Q: The target is the CS domain of human ubiquitin carboxyl-terminal hydrolase 19: LAFVKNDSYEKGPDSVVVHVYVKEICRDTSRVLFREQDFTLIFQTRDGNFLRLHPGCGPHTTFRWQVKLRNLIEPEQCTFCFTASRIDICLRKRQSQRWGGLE

The starting antibody Fv, numbered sequentially along each chain, is: VH: EVQLVESGGGLVQPGGSLRLSCAASGFTFSSYGMNWVRQAPGKGLEWVGEIRSKAKSYTTHYAESVKGRFTISRDDSKNSLYLQMNSLKTEDTAVYYCARALYVYFNGRPYSYGFDPWGQGTTVTVSS VL: DIVMTQTPLSLSVTPGQPASISCKSSQSLVIFPGVSLLNWVLQKPGQSPQRLIYEAYIRASGVPDRFSGSGSGTDFTLKISRVEAEDVGVYYCMQTLKPPTFGQGTKLEIK

Computed backbone of the complex, before any changes:
Amino acid sequence: LAFVKNDSYEKGPDSVVVHVYVKEICRDTSRVLFREQDFTLIFQTRDGNFLRLHPGCGPHTTFRWQVKLRNLIEPEQCTFCFTASRIDICLRKRQSQRWGGLE
Amino acid sequence: EVQLVESGGGLVQPGGSLRLSCAASGFTFSSYGMNWVRQAPGKGLEWVGEIRSKAKSYTTHYAESVKGRFTISRDDSKNSLYLQMNSLKTEDTAVYYCARALYVYFNGRPYSYGFDPWGQGTTVTVSS
Amino acid sequence: DIVMTQTPLSLSVTPGQPASISCKSSQSLVIFPGVSLLNWVLQKPGQSPQRLIYEAYIRASGVPDRFSGSGSGTDFTLKISRVEAEDVGVYYCMQTLKPPTFGQGTKLEIK
């Protein structure tokens, strides 16, 4: 499992947004998998700064980051987007309630 | 807690019929696909069939060994799963488990990543 | 149907020693690089089956870290680093890419 710099916030009653700060994501080999109460980010990256933090790893290494969530989500309605500087993940809450934290 | 409890097992003659029930609690039953799995005495596990959630139009699928004889149905208002077994054969003798399918979503498509929980099982014996 | 083949079918292990169970599928179980829909299920004596490992290597909640899964594609392994008495039972691999199918089971006993 990889350590990734991240933050998150609740966007209204129905959503949680997670930002993952990894650059140069290889779009063909990177995805987010959503389950009822967790998600897994699977990725490869060419970001030299990230790779230096993981000795023995390179651009062909597959990294995984799994987050067990505080509450249930609707996996089919969750989305993600790769940008130049980060990965944005939008989680749809199953129940409209305040979580008070991601995990 | 998430629970599944099967009932309706018993002794039946070849050619007979039997209906199994599975009562669900502790989760939103209508959101999940449900499965039947059986285990003949001293044997391994054998998948019997599934019924998908309401969102997937309650689609059913069956193992070849039971097609045309078994029917899976569900009543979401009663949190109940059913297995209607007709034209029973001695090889249908087994403990029958219900199990909840879990799904991971990838590219907007659901894939099962296993069953949890499993019920305690109910025994069906088909014998003359 | 995807045929699942387990070896060995029976395994007798001294307490504290490792155990290893192999599972081979007749077709690739990969949905995405690094993601294979292979499950390990444990049925303890007199109990119903319980989920042990999913997606080839991810432990289900409450499963001790002495259990580990590995492999990809068609060849998979379940390892127990130090077998304990509570680990006795029958271990099944199960694929869920297609209509589910199980391996024959591997009976683990303590000698």

All structures and binding effects here are model predictions, not experimental findings.

In what direction, if any, would heavy-chain N107→R / light-chain Y57→S move binding?

A: Downward, by prediction, so the starting design remains the baseline. Heavy-chain N107 only grazes target R31, while the arginine rests against target F80. The light-chain serine gives up the tyrosine's hydrogen bond and packing with target R64. This trial cannot separate the two effects.

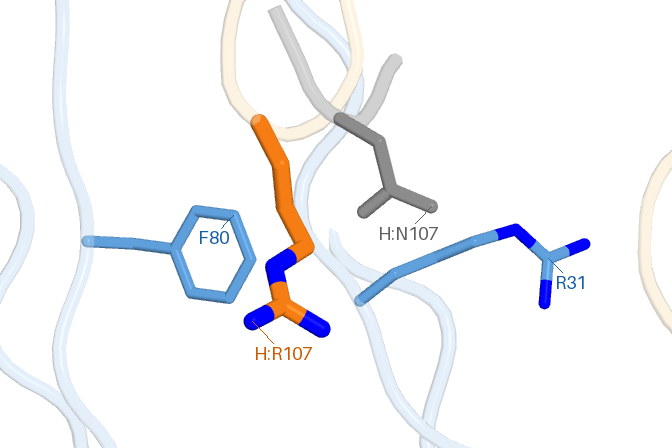
Heavy-chain N107→R near target R31 and F80, with the old side chain gray, the new one orange and target residues blue. Throughout, dashed lines are the polar contacts of just the one model drawn; the text follows the consensus of the predictions, so the two can differ.

Q: Is the interaction likely to be reinforced by heavy-chain Y103→E / P110→I?

A: No, likely undermined severely. In the baseline, heavy-chain Y103 brushes target F34, R35 and E36, and heavy-chain P110 makes no lasting contact. The variant cannot be placed reliably, so repulsion between the new glutamate and target E36 is only a guess.

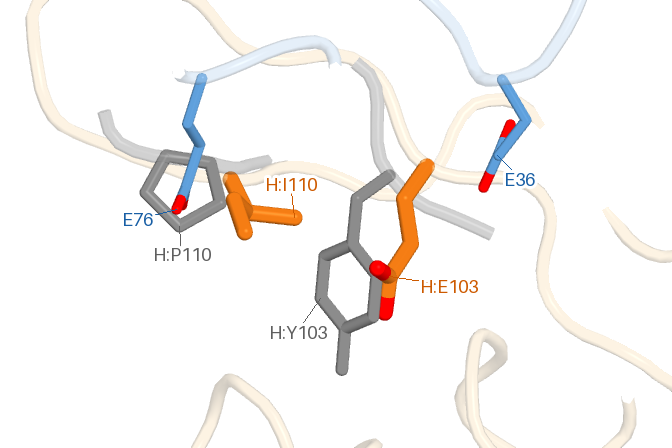
Heavy-chain Y103→E / P110→I, shown with target E36 and E76.

Q: Where does heavy-chain Y103→E / Y105→E stand relative to the baseline?

A: Far behind in predicted binding, again without a trustworthy structure. Heavy-chain Y105 normally forms a backbone-to-backbone hydrogen bond with target F34 and lies against target P75 and E76. Trading two aromatic rings for negative charges probably suits this acidic neighborhood poorly.

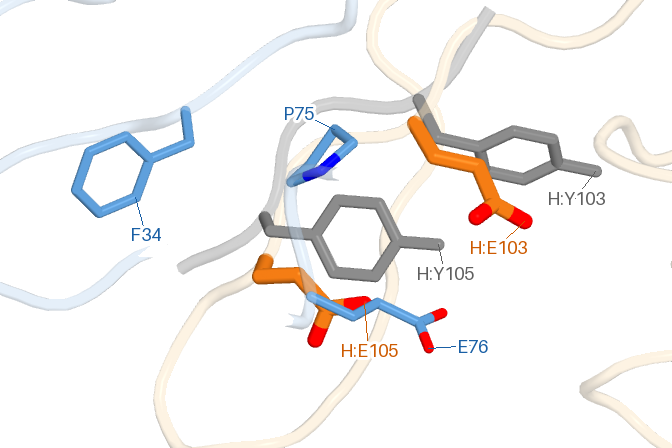
Heavy-chain Y103→E / Y105→E, shown with target F34, P75 and E76.

Q: Suppose someone swaps in light-chain Y54→Q. Would that be an upgrade?

A: No, more of a wash in the predictions, and it is not kept. This framework tyrosine skims target R35, D38 and Q66, while glutamine skims only R35. Such light contact may leave little to lose.

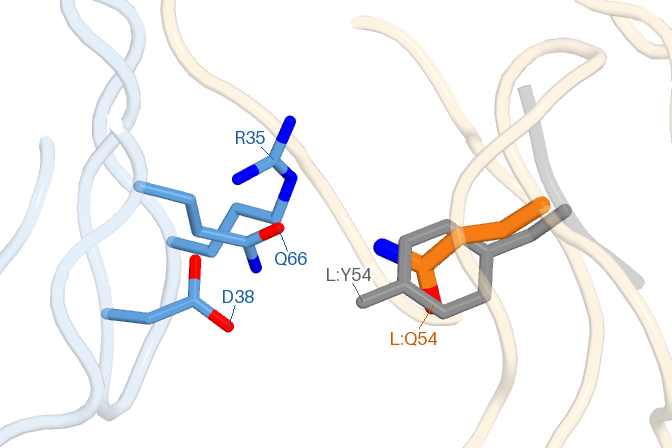
Light-chain Y54→Q, shown with target R35, D38 and Q66.

Q: Which way would heavy-chain Y103→E / P110→W move binding?

A: Downward, as modelled. Tryptophan reaches target P75 and E76, which the proline does not. Heavy-chain E103 gains a backbone hydrogen bond to target E36 but brings two negative charges together, which may outweigh the added contacts.

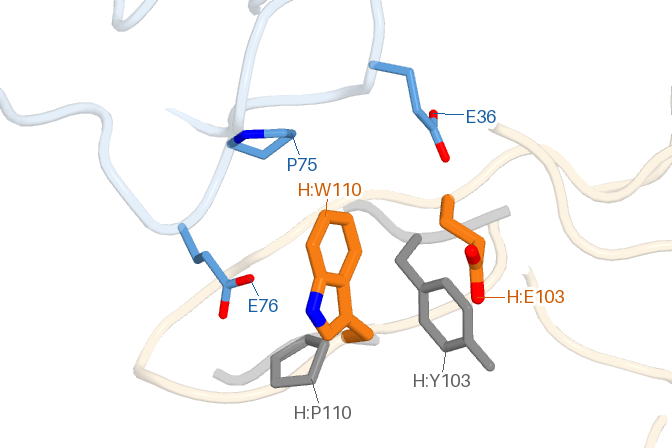
Heavy-chain Y103→E / P110→W, shown with target E36, P75 and E76.

Q: Is heavy-chain G108→R / light-chain P33→I likely to reinforce the interaction?

A: Yes, likely reinforced greatly, and this becomes the baseline. Light-chain P33 hardly meets target I42, whereas isoleucine settles against target T29. Heavy-chain G108 grazes target E76, and arginine grazes both E76 and T79. Heavy-chain Y32 also gains a hydrogen bond to target E36. Better packing and charge attraction could both contribute, but neither change is isolated here.

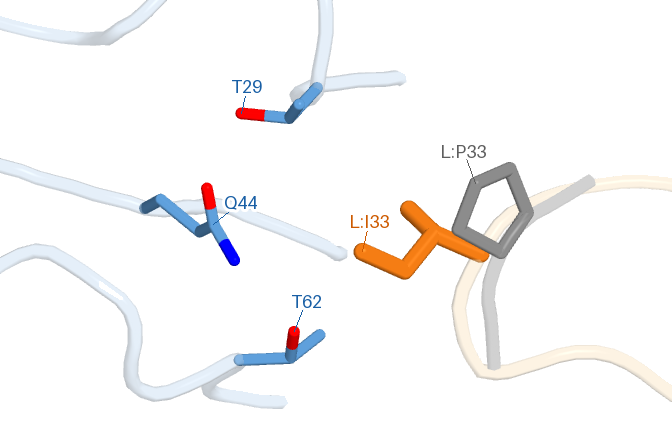
Light-chain P33→I, shown with target T29, Q44 and T62.

Q: Where does heavy-chain Y103→R / light-chain P99→L stand against that baseline?

A: Behind it, by prediction. Arginine replaces the tyrosine's faint contacts with a salt bridge to target E36, but also approaches the positive target R94, and heavy-chain F106 loses its packing against target L33. Light-chain position 99 has no stable contact either way. The salt bridge may not cover those costs.

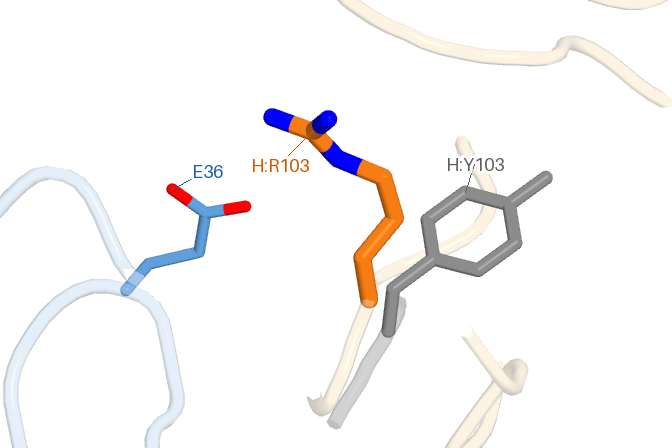
Heavy-chain Y103→R, shown with target E36.

Q: Would swapping in heavy-chain V104→W be an upgrade?

A: No, a large predicted downgrade. The valine, in CDR-H3, nestles against target L33 and R35. With tryptophan no dependable binding arrangement emerges, which suggests that the site cannot take so bulky a ring.

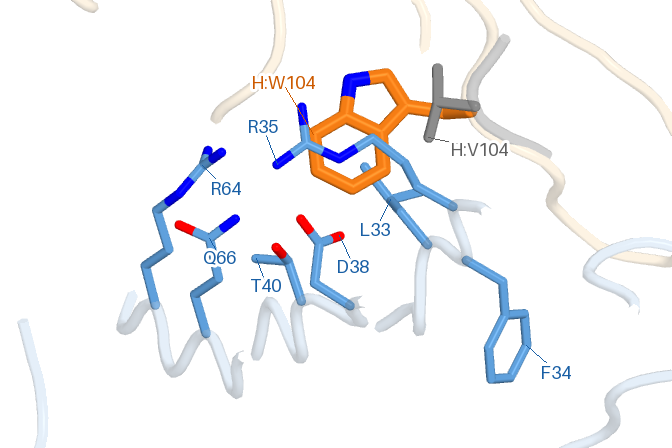
Heavy-chain V104→W, shown with target residues including L33, F34 and R35.

Q: In what direction, if any, would light-chain I33→P / I58→N move binding?

A: No direction; predicted binding stays about level, and both isoleucines remain. Proline gives up the packing against target T29, while neighboring light-chain F32 picks up target D28, possibly compensating. At light-chain position 58, faint contacts with target R35 and Q66 persist and the one with R64 disappears.

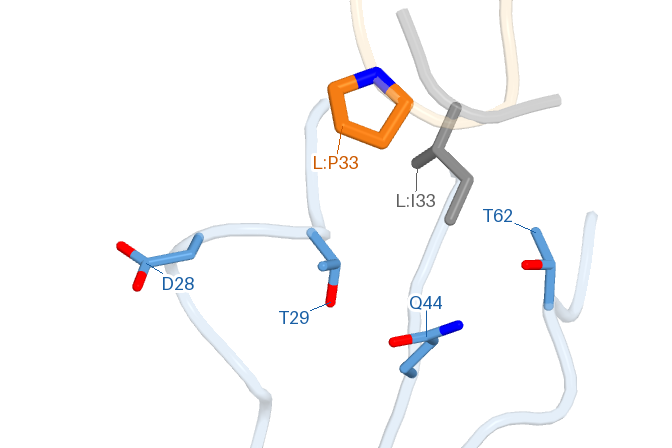
Light-chain I33→P, shown with target D28, T29, Q44 and T62.

Q: Is the interaction likely to be strengthened by heavy-chain Y105→K / light-chain Y54→N?

A: No, likely weakened. Lysine keeps the tyrosine's backbone bond to target F34 and its packing against P75 and E76, and adds hydrogen bonds to the target backbone at E76 and C78. The light-chain asparagine loses only marginal contacts. These contacts do not explain the decline.

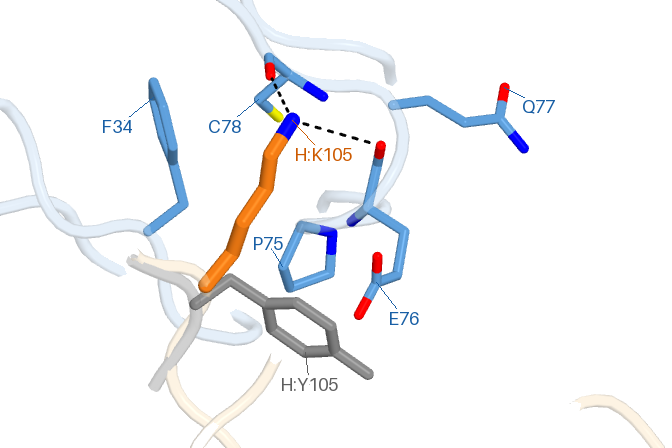
Heavy-chain Y105→K, shown with target F34, P75, E76, Q77 and C78.

Q: How does heavy-chain N107→R / light-chain I33→P compare with the baseline?

A: It is predicted to fall far behind. Where the asparagine just brushes target R31, arginine presses against it, putting positive charges side by side. Proline again forfeits the packing against target T29. Repulsion and lost packing plausibly add up.

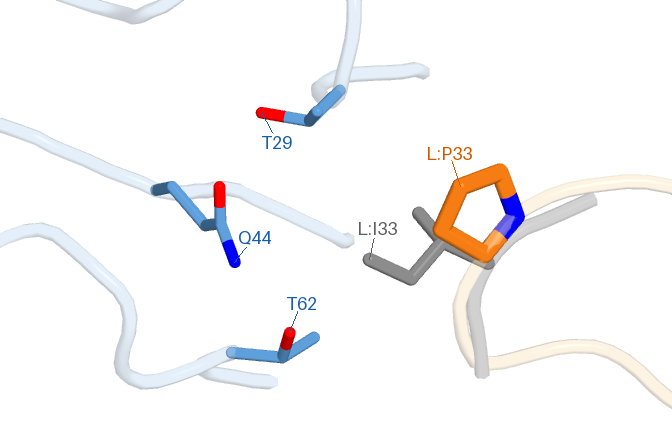
Light-chain I33→P, shown with target T29, Q44 and T62.

Q: Suppose heavy-chain Y32→R / light-chain I58→Y goes in. Is that an upgrade?

A: No, a slight downgrade is expected. Arginine turns a hydrogen bond with target E36 into a salt bridge, and the light-chain tyrosine firms up a glancing contact with target Q66. However, the arginine sits near target R94, whose like charge may cancel the benefit.

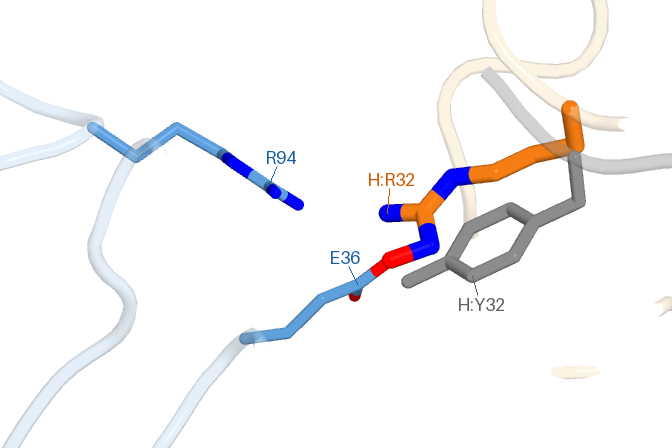
Heavy-chain Y32→R, shown with target E36 and R94.

Q: Which way, if any, would heavy-chain Y113→E shift binding?

A: Upward, by prediction, and the change joins the baseline. Tyrosine leans on target R35, whereas glutamate forms a salt bridge with it. That charge pairing appears to outweigh losses elsewhere, namely hydrogen bonds to target E36 and R64 and light-chain V35's packing against target L33.

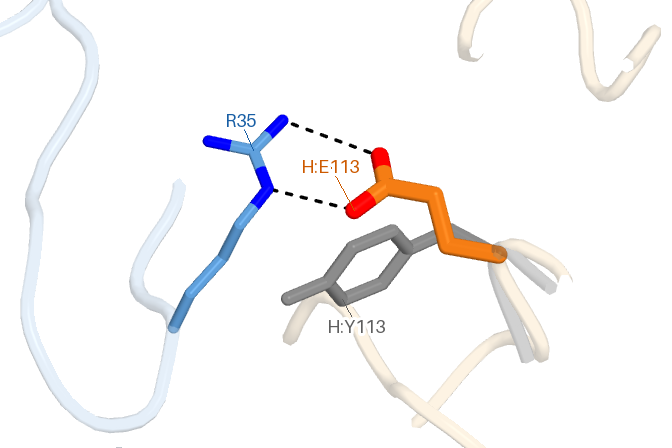
Heavy-chain Y113→E, shown with target R35.

Q: Would heavy-chain E113→Y / light-chain Y57→S reinforce the interaction?

A: No, it would likely undermine it. The salt bridge to target R35 reverts to packing, serine lets go of target R64, and heavy-chain K56 loses a salt bridge with target E76. Given the previous trial, removing the glutamate probably accounts for at least part of the drop.

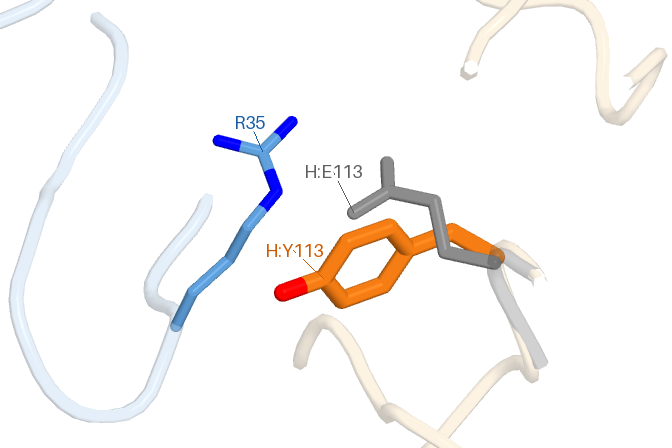
Heavy-chain E113→Y, shown with target R35.

Q: Where does light-chain Y54→M / S61→Q stand?

A: Behind the baseline in computed binding. By now light-chain Y54 donates or accepts a hydrogen bond at target Q66, while methionine merely grazes target R35. Glutamine adds only a faint touch on target K68, where serine has no stable contact. The lost hydrogen bond may matter, as may the loss of heavy-chain K56's salt bridge to target E76.

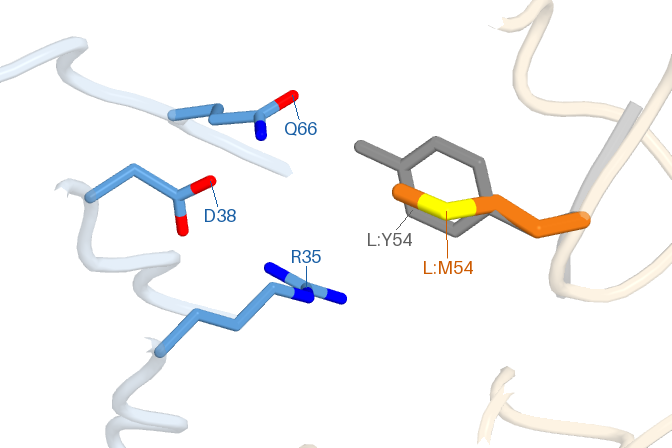
Light-chain Y54→M, shown with target R35, D38 and Q66.

Q: Suppose someone swaps in heavy-chain F106→Y. Would that be an upgrade?

A: No, a slight predicted downgrade. Both rings lie against target R31 and L33, and the tyrosine adds a hydrogen bond to R31. Elsewhere, light-chain Y57 loses hold of target R64. The new bond may not repay the cost of drawing a hydroxyl out of water.

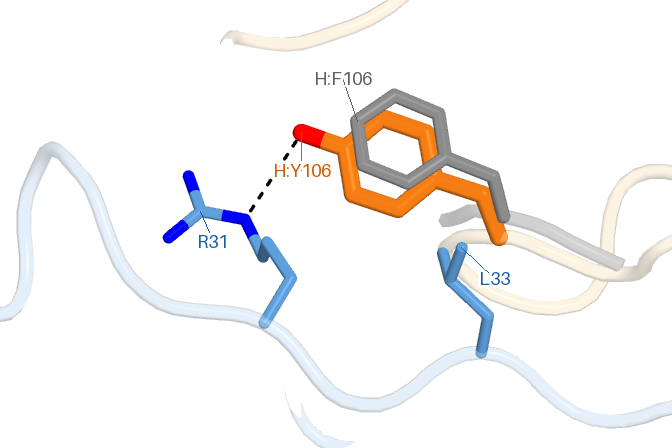
Heavy-chain F106→Y, shown with target R31 and L33.

Q: In what direction would light-chain Y57→S alone move binding?

A: It is expected to stay put, and the baseline keeps its tyrosine. Serine loses the hydrogen bond and packing with target R64, but light-chain G34 gains a backbone hydrogen bond to that residue, and light-chain V35 meets target L33 and I42. This apparent compensation suggests that the accompanying changes drive the earlier declines involving this serine, although the first trial has a different baseline.

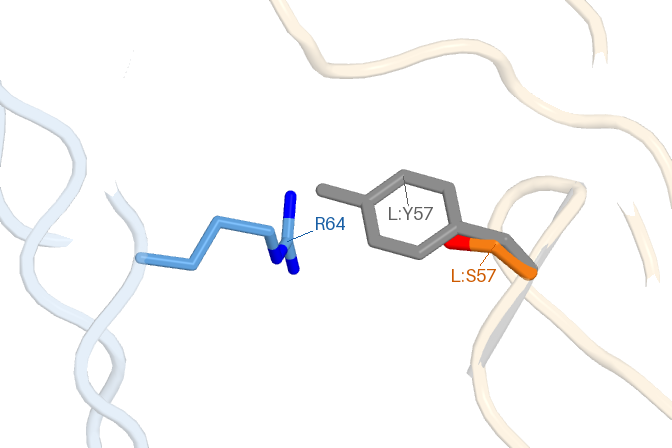
Light-chain Y57→S, shown with target R64.

Q: Is the interaction likely to be reinforced by heavy-chain Y103→R / F106→M?

A: Yes, likely reinforced, and both changes enter the baseline. Like the tyrosine, arginine only brushes target F34 and R35, this time without a salt bridge to target E36 or a close approach to R94. Methionine keeps the packing against target L33 and releases R31. A flexible hydrophobic side chain may fit better there, but the contacts do not settle which change helps.

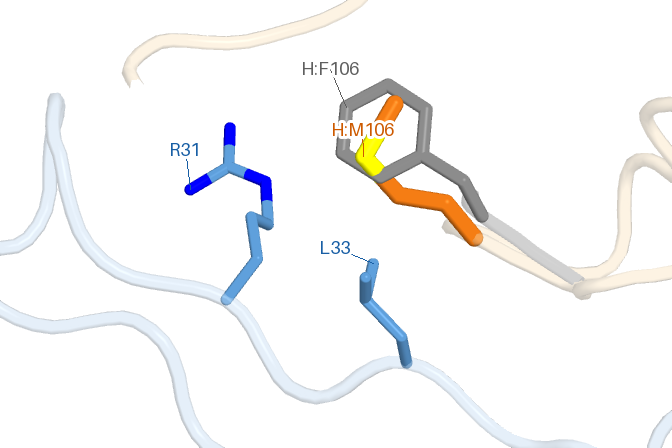
Heavy-chain F106→M, shown with target R31 and L33.

Q: Where does light-chain I33→P on its own stand relative to the baseline?

A: Behind it, as modelled, so isoleucine stays. Packing against target T29 fades to light touches on T29 and I42, and heavy-chain Y32 no longer rests against target E36. Isolated like this, the isoleucine does appear to contribute, although the earlier level result alongside light-chain I58→N suggests that its value depends on context.

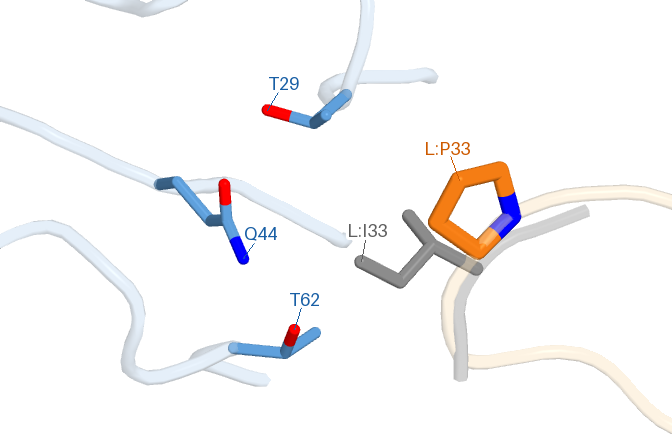
Light-chain I33→P, shown with target T29, Q44 and T62.

Q: Which design comes out best overall?

A: The one with heavy-chain Y103→R / F106→M / G108→R / Y113→E and light-chain P33→I. It is predicted to bind far better than the start, with a confidently modelled interface.

Its sequence is: VH: EVQLVESGGGLVQPGGSLRLSCAASGFTFSSYGMNWVRQAPGKGLEWVGEIRSKAKSYTTHYAESVKGRFTISRDDSKNSLYLQMNSLKTEDTAVYYCARALRVYMNRRPYSEGFDPWGQGTTVTVSS VL: DIVMTQTPLSLSVTPGQPASISCKSSQSLVIFIGVSLLNWVLQKPGQSPQRLIYEAYIRASGVPDRFSGSGSGTDFTLKISRVEAEDVGVYYCMQTLKPPTFGQGTKLEIK

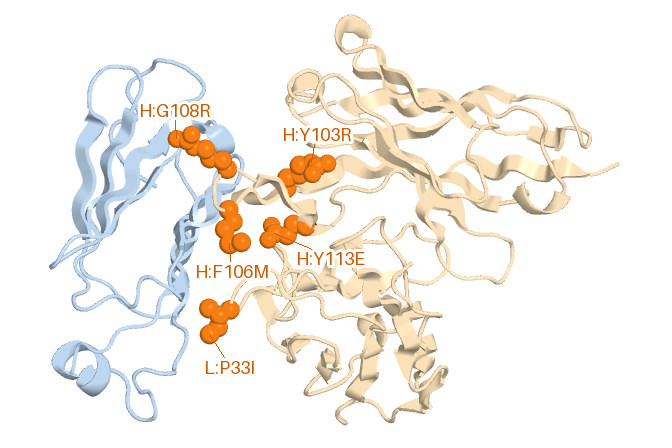
The whole final complex, with the target pale blue, the binder pale orange and side chains that differ from the start as orange spheres.

Q: What does this target want from a binder?

A: The predictions favor a CDR-H3 that lies along the target strand from L33 to R35. That means a compact hydrophobic residue like heavy-chain V104, and heavy-chain Y105 pairing backbones with target F34 while covering target P75 and E76. Heavy-chain M106 supplies hydrophobic contact with target L33, though its benefit is seen only together with heavy-chain R103. Heavy-chain R108 likewise arrives as part of a pair.

They also favor complementary charges: heavy-chain E113 at target R35, light-chain E55 at target R35 and R64, and heavy-chain K56 at target E76. Hydrophobic light-chain F32 and I33 cover the target loop around T29. Further contacts come from heavy-chain S31 and Y32 at target R94 and E36, and from light-chain Y54 and I58 at target Q66 and R64, while light-chain Y57 looks replaceable.

The predictions argue against tryptophan at heavy-chain position 104 and, mildly, tyrosine at 106. Variants with heavy-chain E103 or R107 always fare worse, though each carries another change too. Arginines that reach target E36 while crowding target R94 also appear unfavorable, so a new salt bridge looks most promising where it brings no like charges together.